User: The target is a Crinkler effector protein from Phytophthora, possibly just one domain of it, and the binder is a nanobody.

Target sequence: MVKLFCAIVGVAGSAFPVDIDPDQLVGDLKDAIKGENPATITCDAKDLQVFLAKMEGSAWLDGAGAAAVALDERGHPQGFVQMDPTLWIKNPKHFGDNFQPGEGQVHVLVVVPGHVRVDIGGTASRALKYKLPGRSLIVC

Starting nanobody: QVQLQESGGGLVQPGGSLRLSCAASGDIFGIVLMGWYRQSPGKQRELVATITSKGYTSHVYSVKGRFTISRENAKNAWYLQMNSLKPEDTGVYYCHARKPRGPPSWGQGTQVTVSS

The two are predicted to dock like this:
Amino acid sequence: MVKLFCAIVGVAGSAFPVDIDPDQLVGDLKDAIKGENPATITCDAKDLQVFLAKMEGSAWLDGAGAAAVALDERGHPQGFVQMDPTLWIKNPKHFGDNFQPGEGQVHVLVVVPGHVRVDIGGTASRALKYKLPGRSLIVC
Amino acid sequence: QVQLQESGGGLVQPGGSLRLSCAASGDIFGIVLMGWYRQSPGKQRELVATITSKGYTSHVYSVKGRFTISRENAKNAWYLQMNSLKPEDTGVYYCHARKPRGPPSWGQGTQVTVSS
Repeated sequence: MVKLFCAIVGVAGSAFPVDIDPDQLVGDLKDAIKGENPATITCDAKDLQVFLAKMEGSAWLDGAGAAAVALDERGHPQGFVQMDPTLWIKNPKHFGDNFQPGEGQVHVLVVVPGHVRVDIGGTASRALKYKLPGRSLIVC
Repeated sequence: QVQLQESGGGLVQPGGSLRLSCAASGDIFGIVLMGWYRQSPGKQRELVATITSKGYTSHVYSVKGRFTISRENAKNAWYLQMNSLKPEDTGVYYCHARKPRGPPSWGQGTQVTVSS
């Protein structure tokens, strides 16, 4: 078992821990991420995109670094390696066999595809009538 | 030991379709990853598509939108629907299964030939 700290891109808040076996698949990690956030992530776990929370050749992000990550026009965090849900967590493309989490690190960036921006300029103001905790509405 | 049996290969014209089937038997408990590889003449065996026991899928870029992997849990079988076939898809297709710790299991292969 290892503890991976995950952060949802574009959602205010702290990284959250997920306990996972390195001999499990990344698809199992997506299920666990949704399980830790059932009120915030309303789509199927299969629709989540997960990325290593470091750029190639760099250190793992910290909480401030993860909070600063932005999505490009296509909904992708630039410079981060996407994890494949059909590969092992311990795969060399991901964490490797002997990964040890360090204090203050963030390990996984989570992207919810189809993040819906509510247009406040028109009658879409009705969406603002449904104020939700945590600011951003994550809609799959 | 896991025994894998492929079926559904054959000769097809470009733009045609085939559906490959793989049936698993024997020591099938603990299989978490299933898939298809292919090998063209003179090339290494390459991954085509995978599916997990929980239904996550992955397809190599060259087949995305054309090939779809699926699984039928009740039959311990998985399938590769191949549409819009191209001559470059020609090769021997192997089904494949893995457990969390251990070597992959392979079928014998089924020939797919895409030719005018």

What is the site like?

Advisor: On the target, it spans an acidic stretch from Asp21 to Asp31, Ala45 and Lys46 in a helix, and a loop from Asp84 to Trp88. Numbering runs sequentially along each chain, with no antibody scheme. All structures and outcomes here are computed, not measured.

User: Each step mutates the incumbent, the best nanobody so far. Is it weaker or stronger with alanine in place of Val32, arginine in place of Lys54 and arginine in place of Pro100?

Advisor: Weaker, by prediction. In the incumbent, Val32 of CDR1 and Pro100 of CDR3 rest against the target's Trp88, while Lys54 of CDR2 forms salt bridges with its Asp28 and Asp31. The variant has no reliable pose, so the cause is unclear.

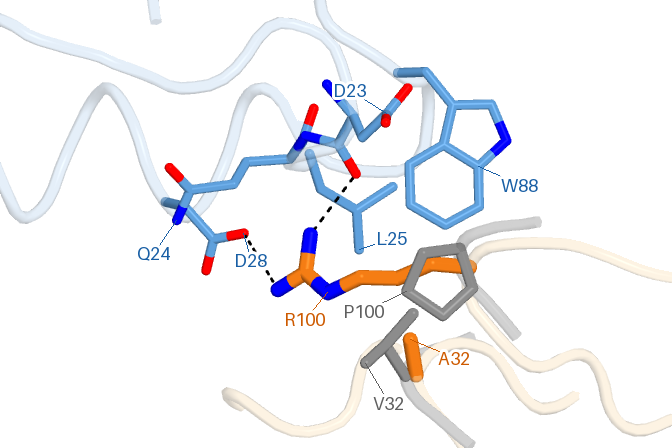
Arginine at 100 and alanine at 32 near Asp23, Asp28 and Trp88, with old side chains gray, new ones orange and target residues blue. Only one of the repeated predictions is pictured each time, with dashes for its possible hydrogen bonds; the text counts only contacts that most of the models share.

User: Summarise the consequence of tyrosine in place of Ser58, arginine in place of Lys99 and histidine in place of Arg101.

Advisor: Greatly reduced predicted binding. Ser58 hydrogen-bonds to the target's Asp84, Lys99 grazes its Trp88, and Arg101 pairs with its Asp23. The variant cannot be placed confidently, but tyrosine may crowd the loop, and mostly neutral histidine is a poor substitute for arginine's charge.

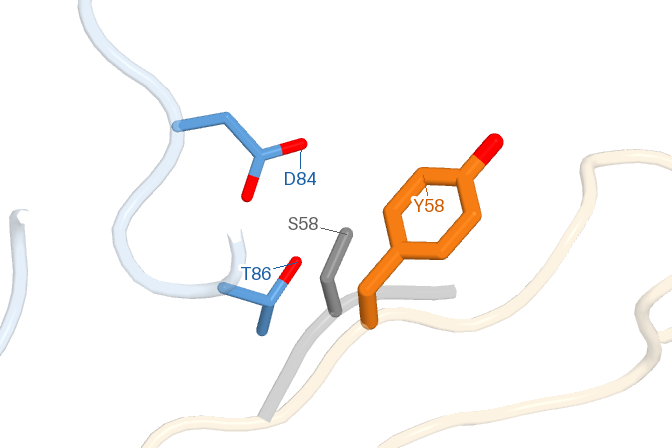
Tyrosine at 58 with the target's Asp84 and Thr86.

User: Should tryptophan in place of Tyr56, with alanine in place of Ser58, be avoided?

Advisor: Yes, predicted binding drops sharply. Tyr56 lies against the target's Gly27, Lys30, Asp31, Lys46 and Pro85, hydrogen-bonding to Asp31 and the Gly27 backbone. No trustworthy pose emerges. Both mutations remove a hydroxyl, and the larger ring may not fit.

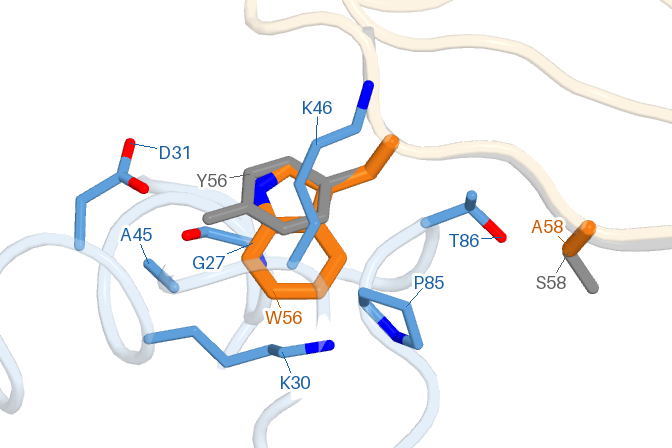
Tryptophan at 56 and alanine at 58, overlaid on the earlier pose, near the target's Gly27, Asp31 and Thr86.

User: What are leucine in place of Lys99 and valine in place of Pro100 likely to do?

Advisor: Likely diminish binding a great deal. Both original residues sit by the target's Trp88, and the new arrangement is uncertain. Losing a positive charge near an acidic surface could hurt, as could reshaping CDR3.

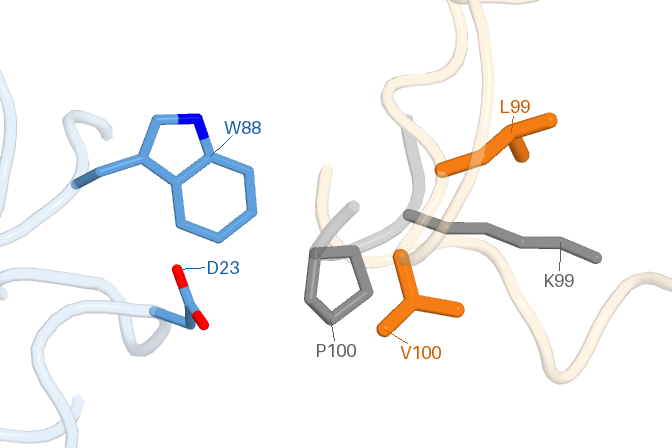
Valine at 100 and leucine at 99, overlaid on the earlier pose, with the target's Asp23 and Trp88.

User: Do isoleucine in place of Thr52 and asparagine in place of Thr57 undermine what the incumbent does well?

Advisor: Yes, severely, the predictions say. Thr52 nestles against the target's Leu25 and Thr86, while Thr57 only brushes Thr86. With no dependable pose, crowding by the larger isoleucine is just a guess.

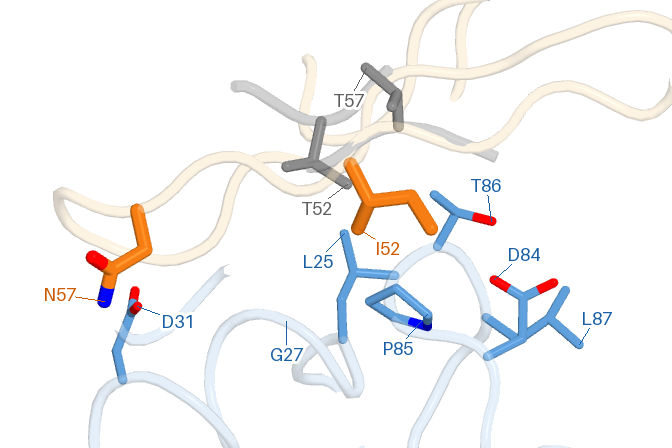
Isoleucine at 52 and asparagine at 57, overlaid on the earlier pose, near the target's Leu25 and Thr86.

User: Weaker or stronger: histidine in place of Leu33 and lysine in place of Thr50?

Advisor: Much weaker, as modelled. Both original residues press on the target's Thr86, and Thr50 also hydrogen-bonds to it. The variant finds no convincing position, perhaps because a long, charged lysine suits that close contact poorly.

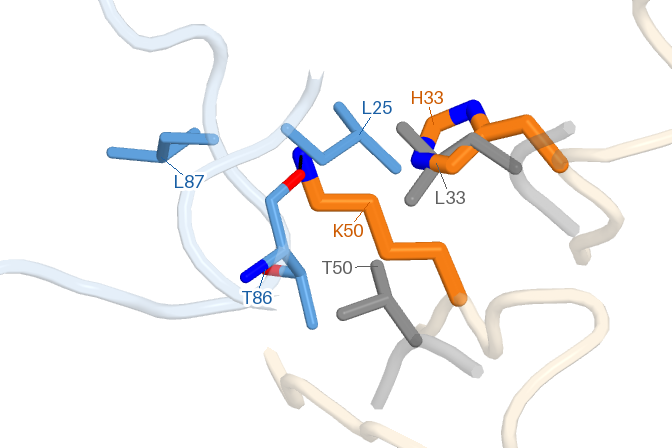
Lysine at 50 and histidine at 33 near the target's Leu25, Thr86 and Leu87.

User: What follows from aspartate in place of Gly55 and arginine in place of Pro100?

Advisor: Enhanced predicted binding, and both mutations enter the incumbent. Where proline met the target's Trp88, Arg100 lies against its Gln24 and forms a salt bridge with its Asp28. Asp55, like the glycine, only skims the target's Lys46. Both new charges complement their surroundings, though their contributions cannot be separated.

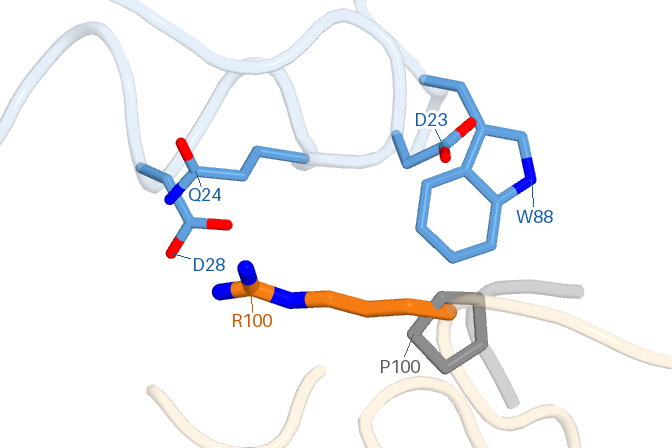
Arginine at 100 with the target's Gln24, Asp28 and Trp88.

User: Should alanine in place of Val32, with arginine in place of Lys54, be avoided?

Advisor: On this incumbent, yes: predicted binding drops. Ala32 gives up valine's contact with the target's Trp88 and just grazes its Leu25. Arg54 keeps the salt bridge to the target's Asp31 but not Asp28. Either loss might matter.

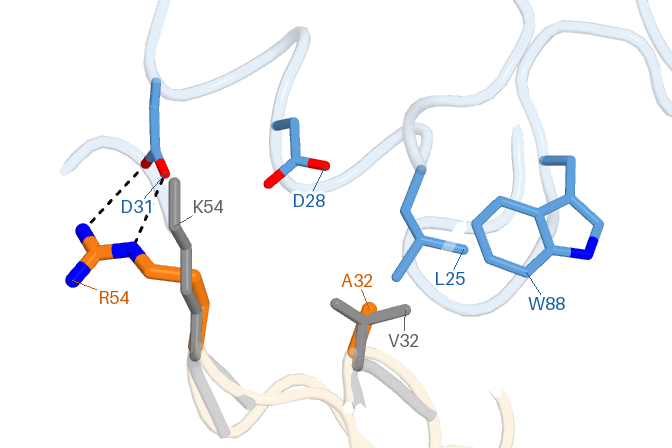
Arginine at 54 and alanine at 32 with the target's Leu25, Asp28, Asp31 and Trp88.

User: What are glycine in place of Asp55 and phenylalanine in place of Tyr56 likely to do?

Advisor: Likely diminish binding sharply, leaving no reliable pose. Phenylalanine keeps the ring but cannot make tyrosine's hydrogen bonds to the target's Gly27 and Asp31. That suggests the hydroxyl matters, although the negative charge near the target's Lys46 disappears too.

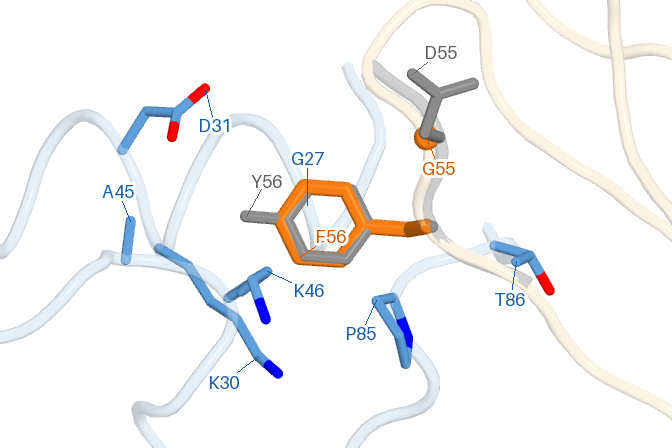
Phenylalanine at 56 and glycine at 55 near the target's Gly27, Asp31 and Lys46.

User: Do tyrosine in place of Val32 and threonine in place of Arg100 undermine the incumbent?

Advisor: Yes, predicted binding falls. Tyr32 meets the target's Leu25 instead of Trp88. Thr100 holds no lasting contact, so those with the target's Gln24 and Asp28 vanish, and Arg101 loses its salt bridge to Asp23. Added packing by Thr50 and Tyr56 apparently cannot compensate.

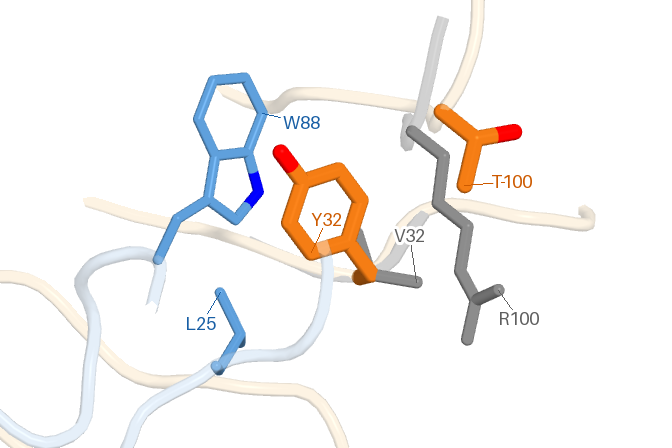
Threonine at 100 and tyrosine at 32 near the target's Leu25 and Trp88, with the old binder overlaid on the new pose.

User: Weaker or stronger: serine in place of Thr50 and serine in place of Tyr56?

Advisor: Far weaker in the prediction, with no credible pose. Thr50 hardly reaches the target's Thr86 in this incumbent, so Tyr56 is the likelier loss. Serine has a hydroxyl, but lacks the ring's reach and packing surface.

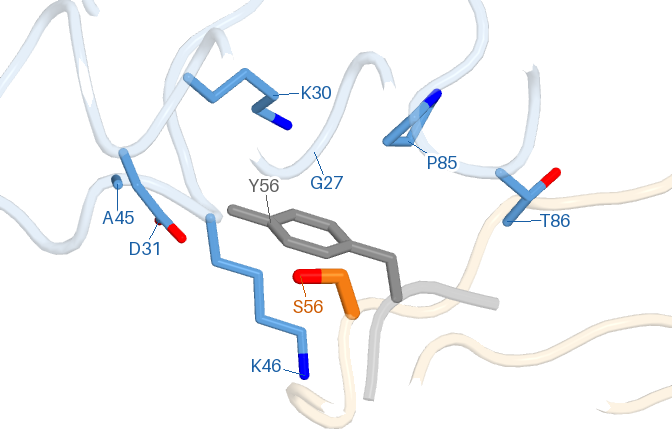
Serine at 56, overlaid on the earlier pose, near the target's Gly27, Asp31 and Pro85.

User: Summarise the effect of arginine in place of Lys54 and glutamate in place of Gly102.

Advisor: Enhanced predicted binding, so both are carried forward. Arg54 pairs with the target's Asp31, where lysine also reached Asp28, and position 102 in CDR3 has no stable contact before or after. The contacts don't explain the gain. It does show that Arg54, present in earlier weaker variants, can be accommodated.

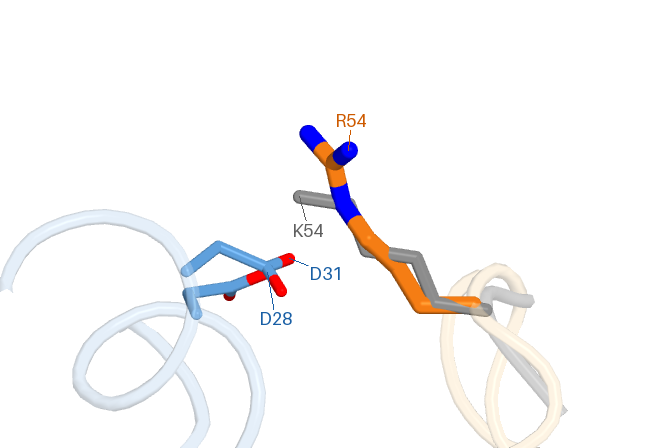
Arginine at 54 with the target's Asp28 and Asp31.

User: Should tyrosine in place of Asp55, with glycine in place of Ser58, be avoided?

Advisor: Yes, predicted binding drops steeply. In the incumbent, Asp55 now has a backbone hydrogen bond with the target's Lys46, and Ser58 rests on its Thr86. The variant's pose is unresolved, but bulk at 55 or looseness at 58 could disturb Tyr56 between them.

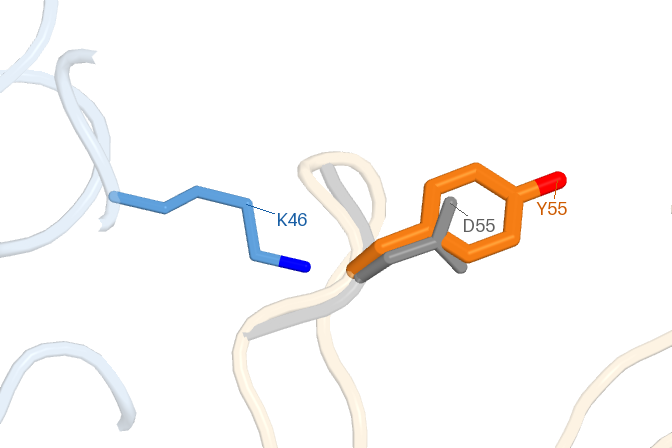
Tyrosine at 55, overlaid on the earlier pose, with the target's Lys46.

User: What are histidine in place of Arg54, tyrosine in place of Arg98 and isoleucine in place of Lys99 likely to do?

Advisor: Likely diminish binding greatly. Arg54 pairs with the target's Asp31, Arg98 lies against its Trp88, and Lys99 is peripheral. No pose is dependable, but stripping this much positive charge plausibly hurts at an acidic site.

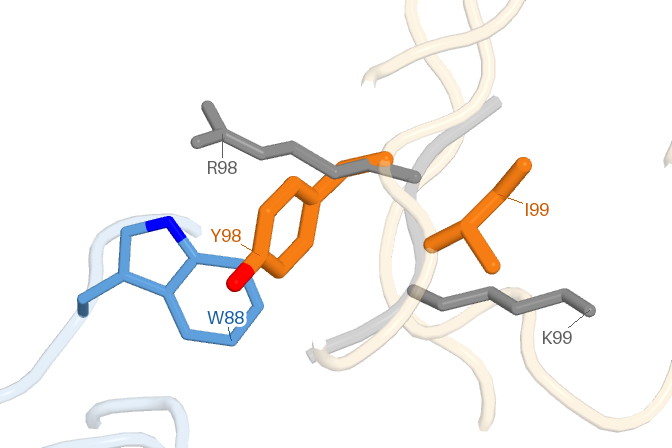
Tyrosine at 98 and isoleucine at 99, overlaid on the earlier pose, with the target's Trp88.

User: Do valine in place of Thr57 and tyrosine in place of Arg101 undermine the incumbent?

Advisor: Yes, heavily, by prediction. Position 57 stays marginal. Tyr101 still touches the target's Asp21 and Asp23 and hydrogen-bonds to Asp21, but arginine's salt bridges to both are gone, suggesting that charge matters here. Arg100 gains contact with Asp23, while Val32, Asp55 and Tyr56 lose their links to the target's Trp88, Lys46 and Gly27, respectively.

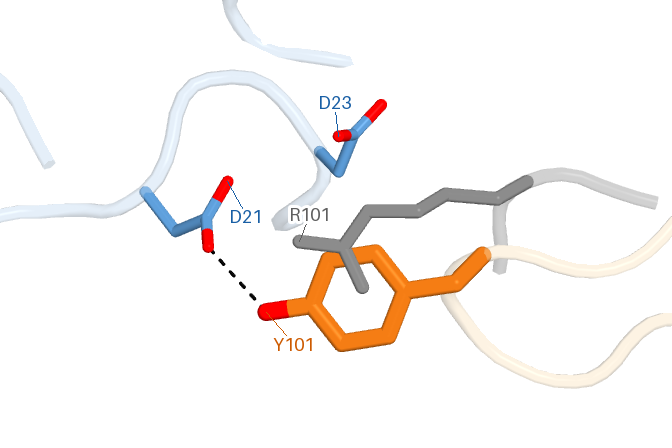
Tyrosine at 101 with the target's Asp21 and Asp23.

User: Weaker or stronger: glycine in place of Asp55 and glycine in place of Arg101?

Advisor: Much weaker, as computed. Gly55 lets go of the target's Lys46, and Gly101 scarcely reaches its Asp23, forfeiting arginine's salt bridges. Arg100 shifts from the target's Asp28 to Asp21 and Asp23, but seemingly cannot cover for its neighbour.

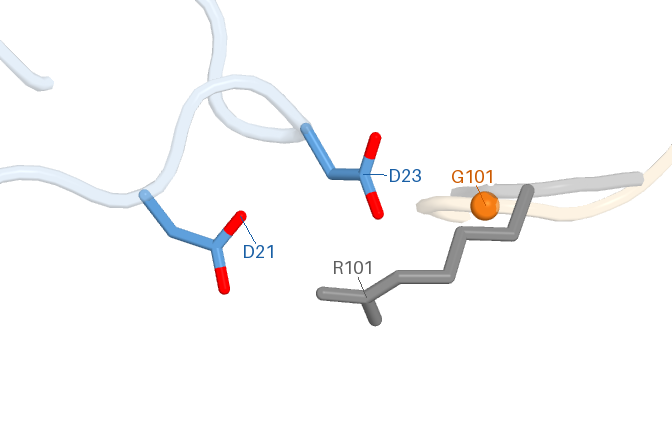
Glycine at 101 with the target's Asp21 and Asp23.

User: What comes of alanine in place of Val32, alanine in place of Leu33 and tyrosine in place of Lys99?

Advisor: Enhanced predicted binding, and all three join the incumbent. Ala32 keeps contact with the target's Trp88, Tyr99 grazes it as lysine did, and Ala33 sheds leucine's faint contacts with its Leu25 and Thr86.

Elsewhere, Thr50 packs against the target's Thr86, Tyr56 against its Asp31, and Arg98 hydrogen-bonds to its Thr86 backbone. Asp55 loses its bond with the target's Lys46, and Arg100 its bridge to Asp28. A slimmer CDR1 may let the nanobody seat better, though Ala32 also appears in weaker variants and no mutation earns sole credit.

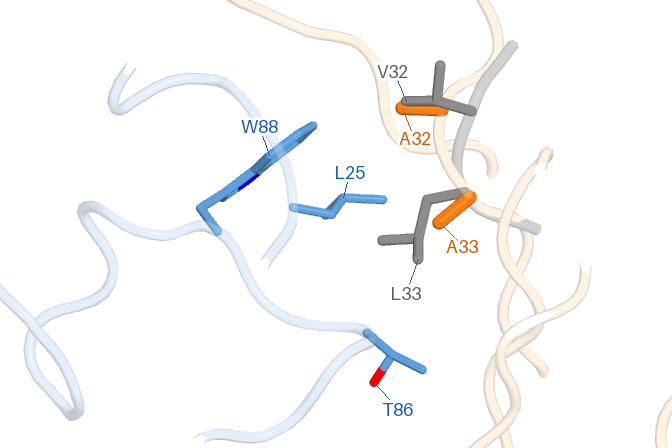
Alanines at 32 and 33 with the target's Leu25, Thr86 and Trp88.

User: Should proline in place of Thr50, with glycine in place of Thr52, be avoided?

Advisor: Yes, predicted binding drops sharply, and no reliable pose remains. Both threonines lean on the target's Thr86, and Thr52 also meets its Leu25. Glycine removes packing surface, while proline may distort the strand leading into CDR2.

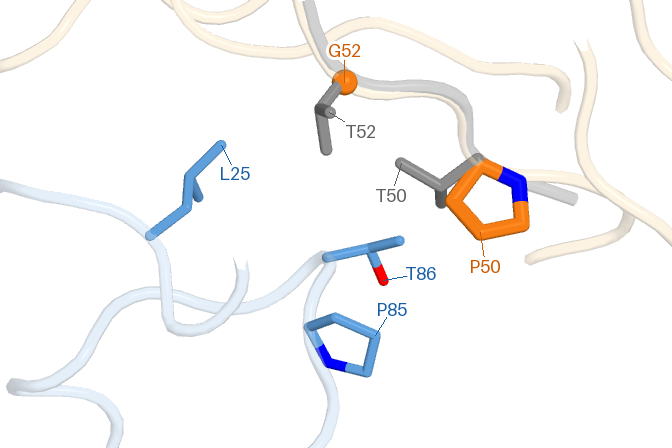
Proline at 50 and glycine at 52, overlaid on the earlier pose, near the target's Leu25 and Thr86.

User: Which design is best overall?

Advisor: The incumbent carrying Ala32, Ala33, Arg54, Asp55, Tyr99, Arg100 and Glu102. It is predicted to bind far better than the start, with moderate confidence in the interface.

Final nanobody: QVQLQESGGGLVQPGGSLRLSCAASGDIFGIAAMGWYRQSPGKQRELVATITSRDYTSHVYSVKGRFTISRENAKNAWYLQMNSLKPEDTGVYYCHARYRREPPSWGQGTQVTVSS

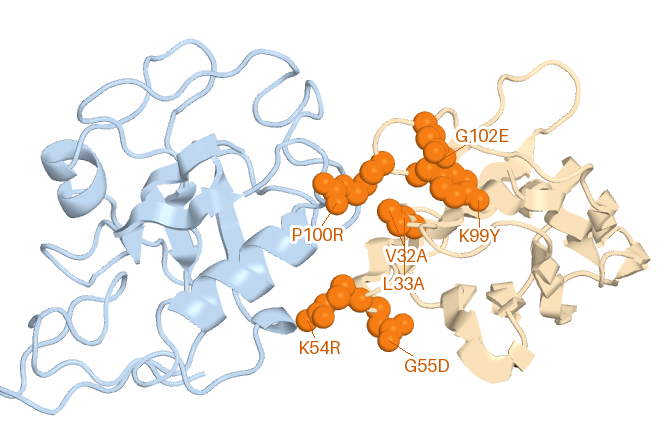
The whole final complex, target pale blue and binder pale orange, with side chains that differ from the start as orange spheres.

User: What does this target want from a binder?

Advisor: The predictions favor positive side chains facing its aspartates. In the final design, the nanobody's Arg54 pairs with Asp31, Arg100 with Asp21, and Arg101 with Asp21 and Asp23. They also favor tyrosine at 56, offering both a ring and a hydroxyl to the target's surface around Gly27 and Asp31.

Around the target's Thr86, they favor the nanobody's small hydroxyl-bearing Thr50, Thr52 and Ser58. Its Ala32, Arg98 and Arg100 cover the target's Trp88, with a compact Ala33 nearby.

They argue against replacing Tyr56, removing charge at 54, 100 or 101, and putting bulky residues, glycine or proline among the small CDR2 contacts. Since every step combines mutations, these preferences for individual positions remain inferences.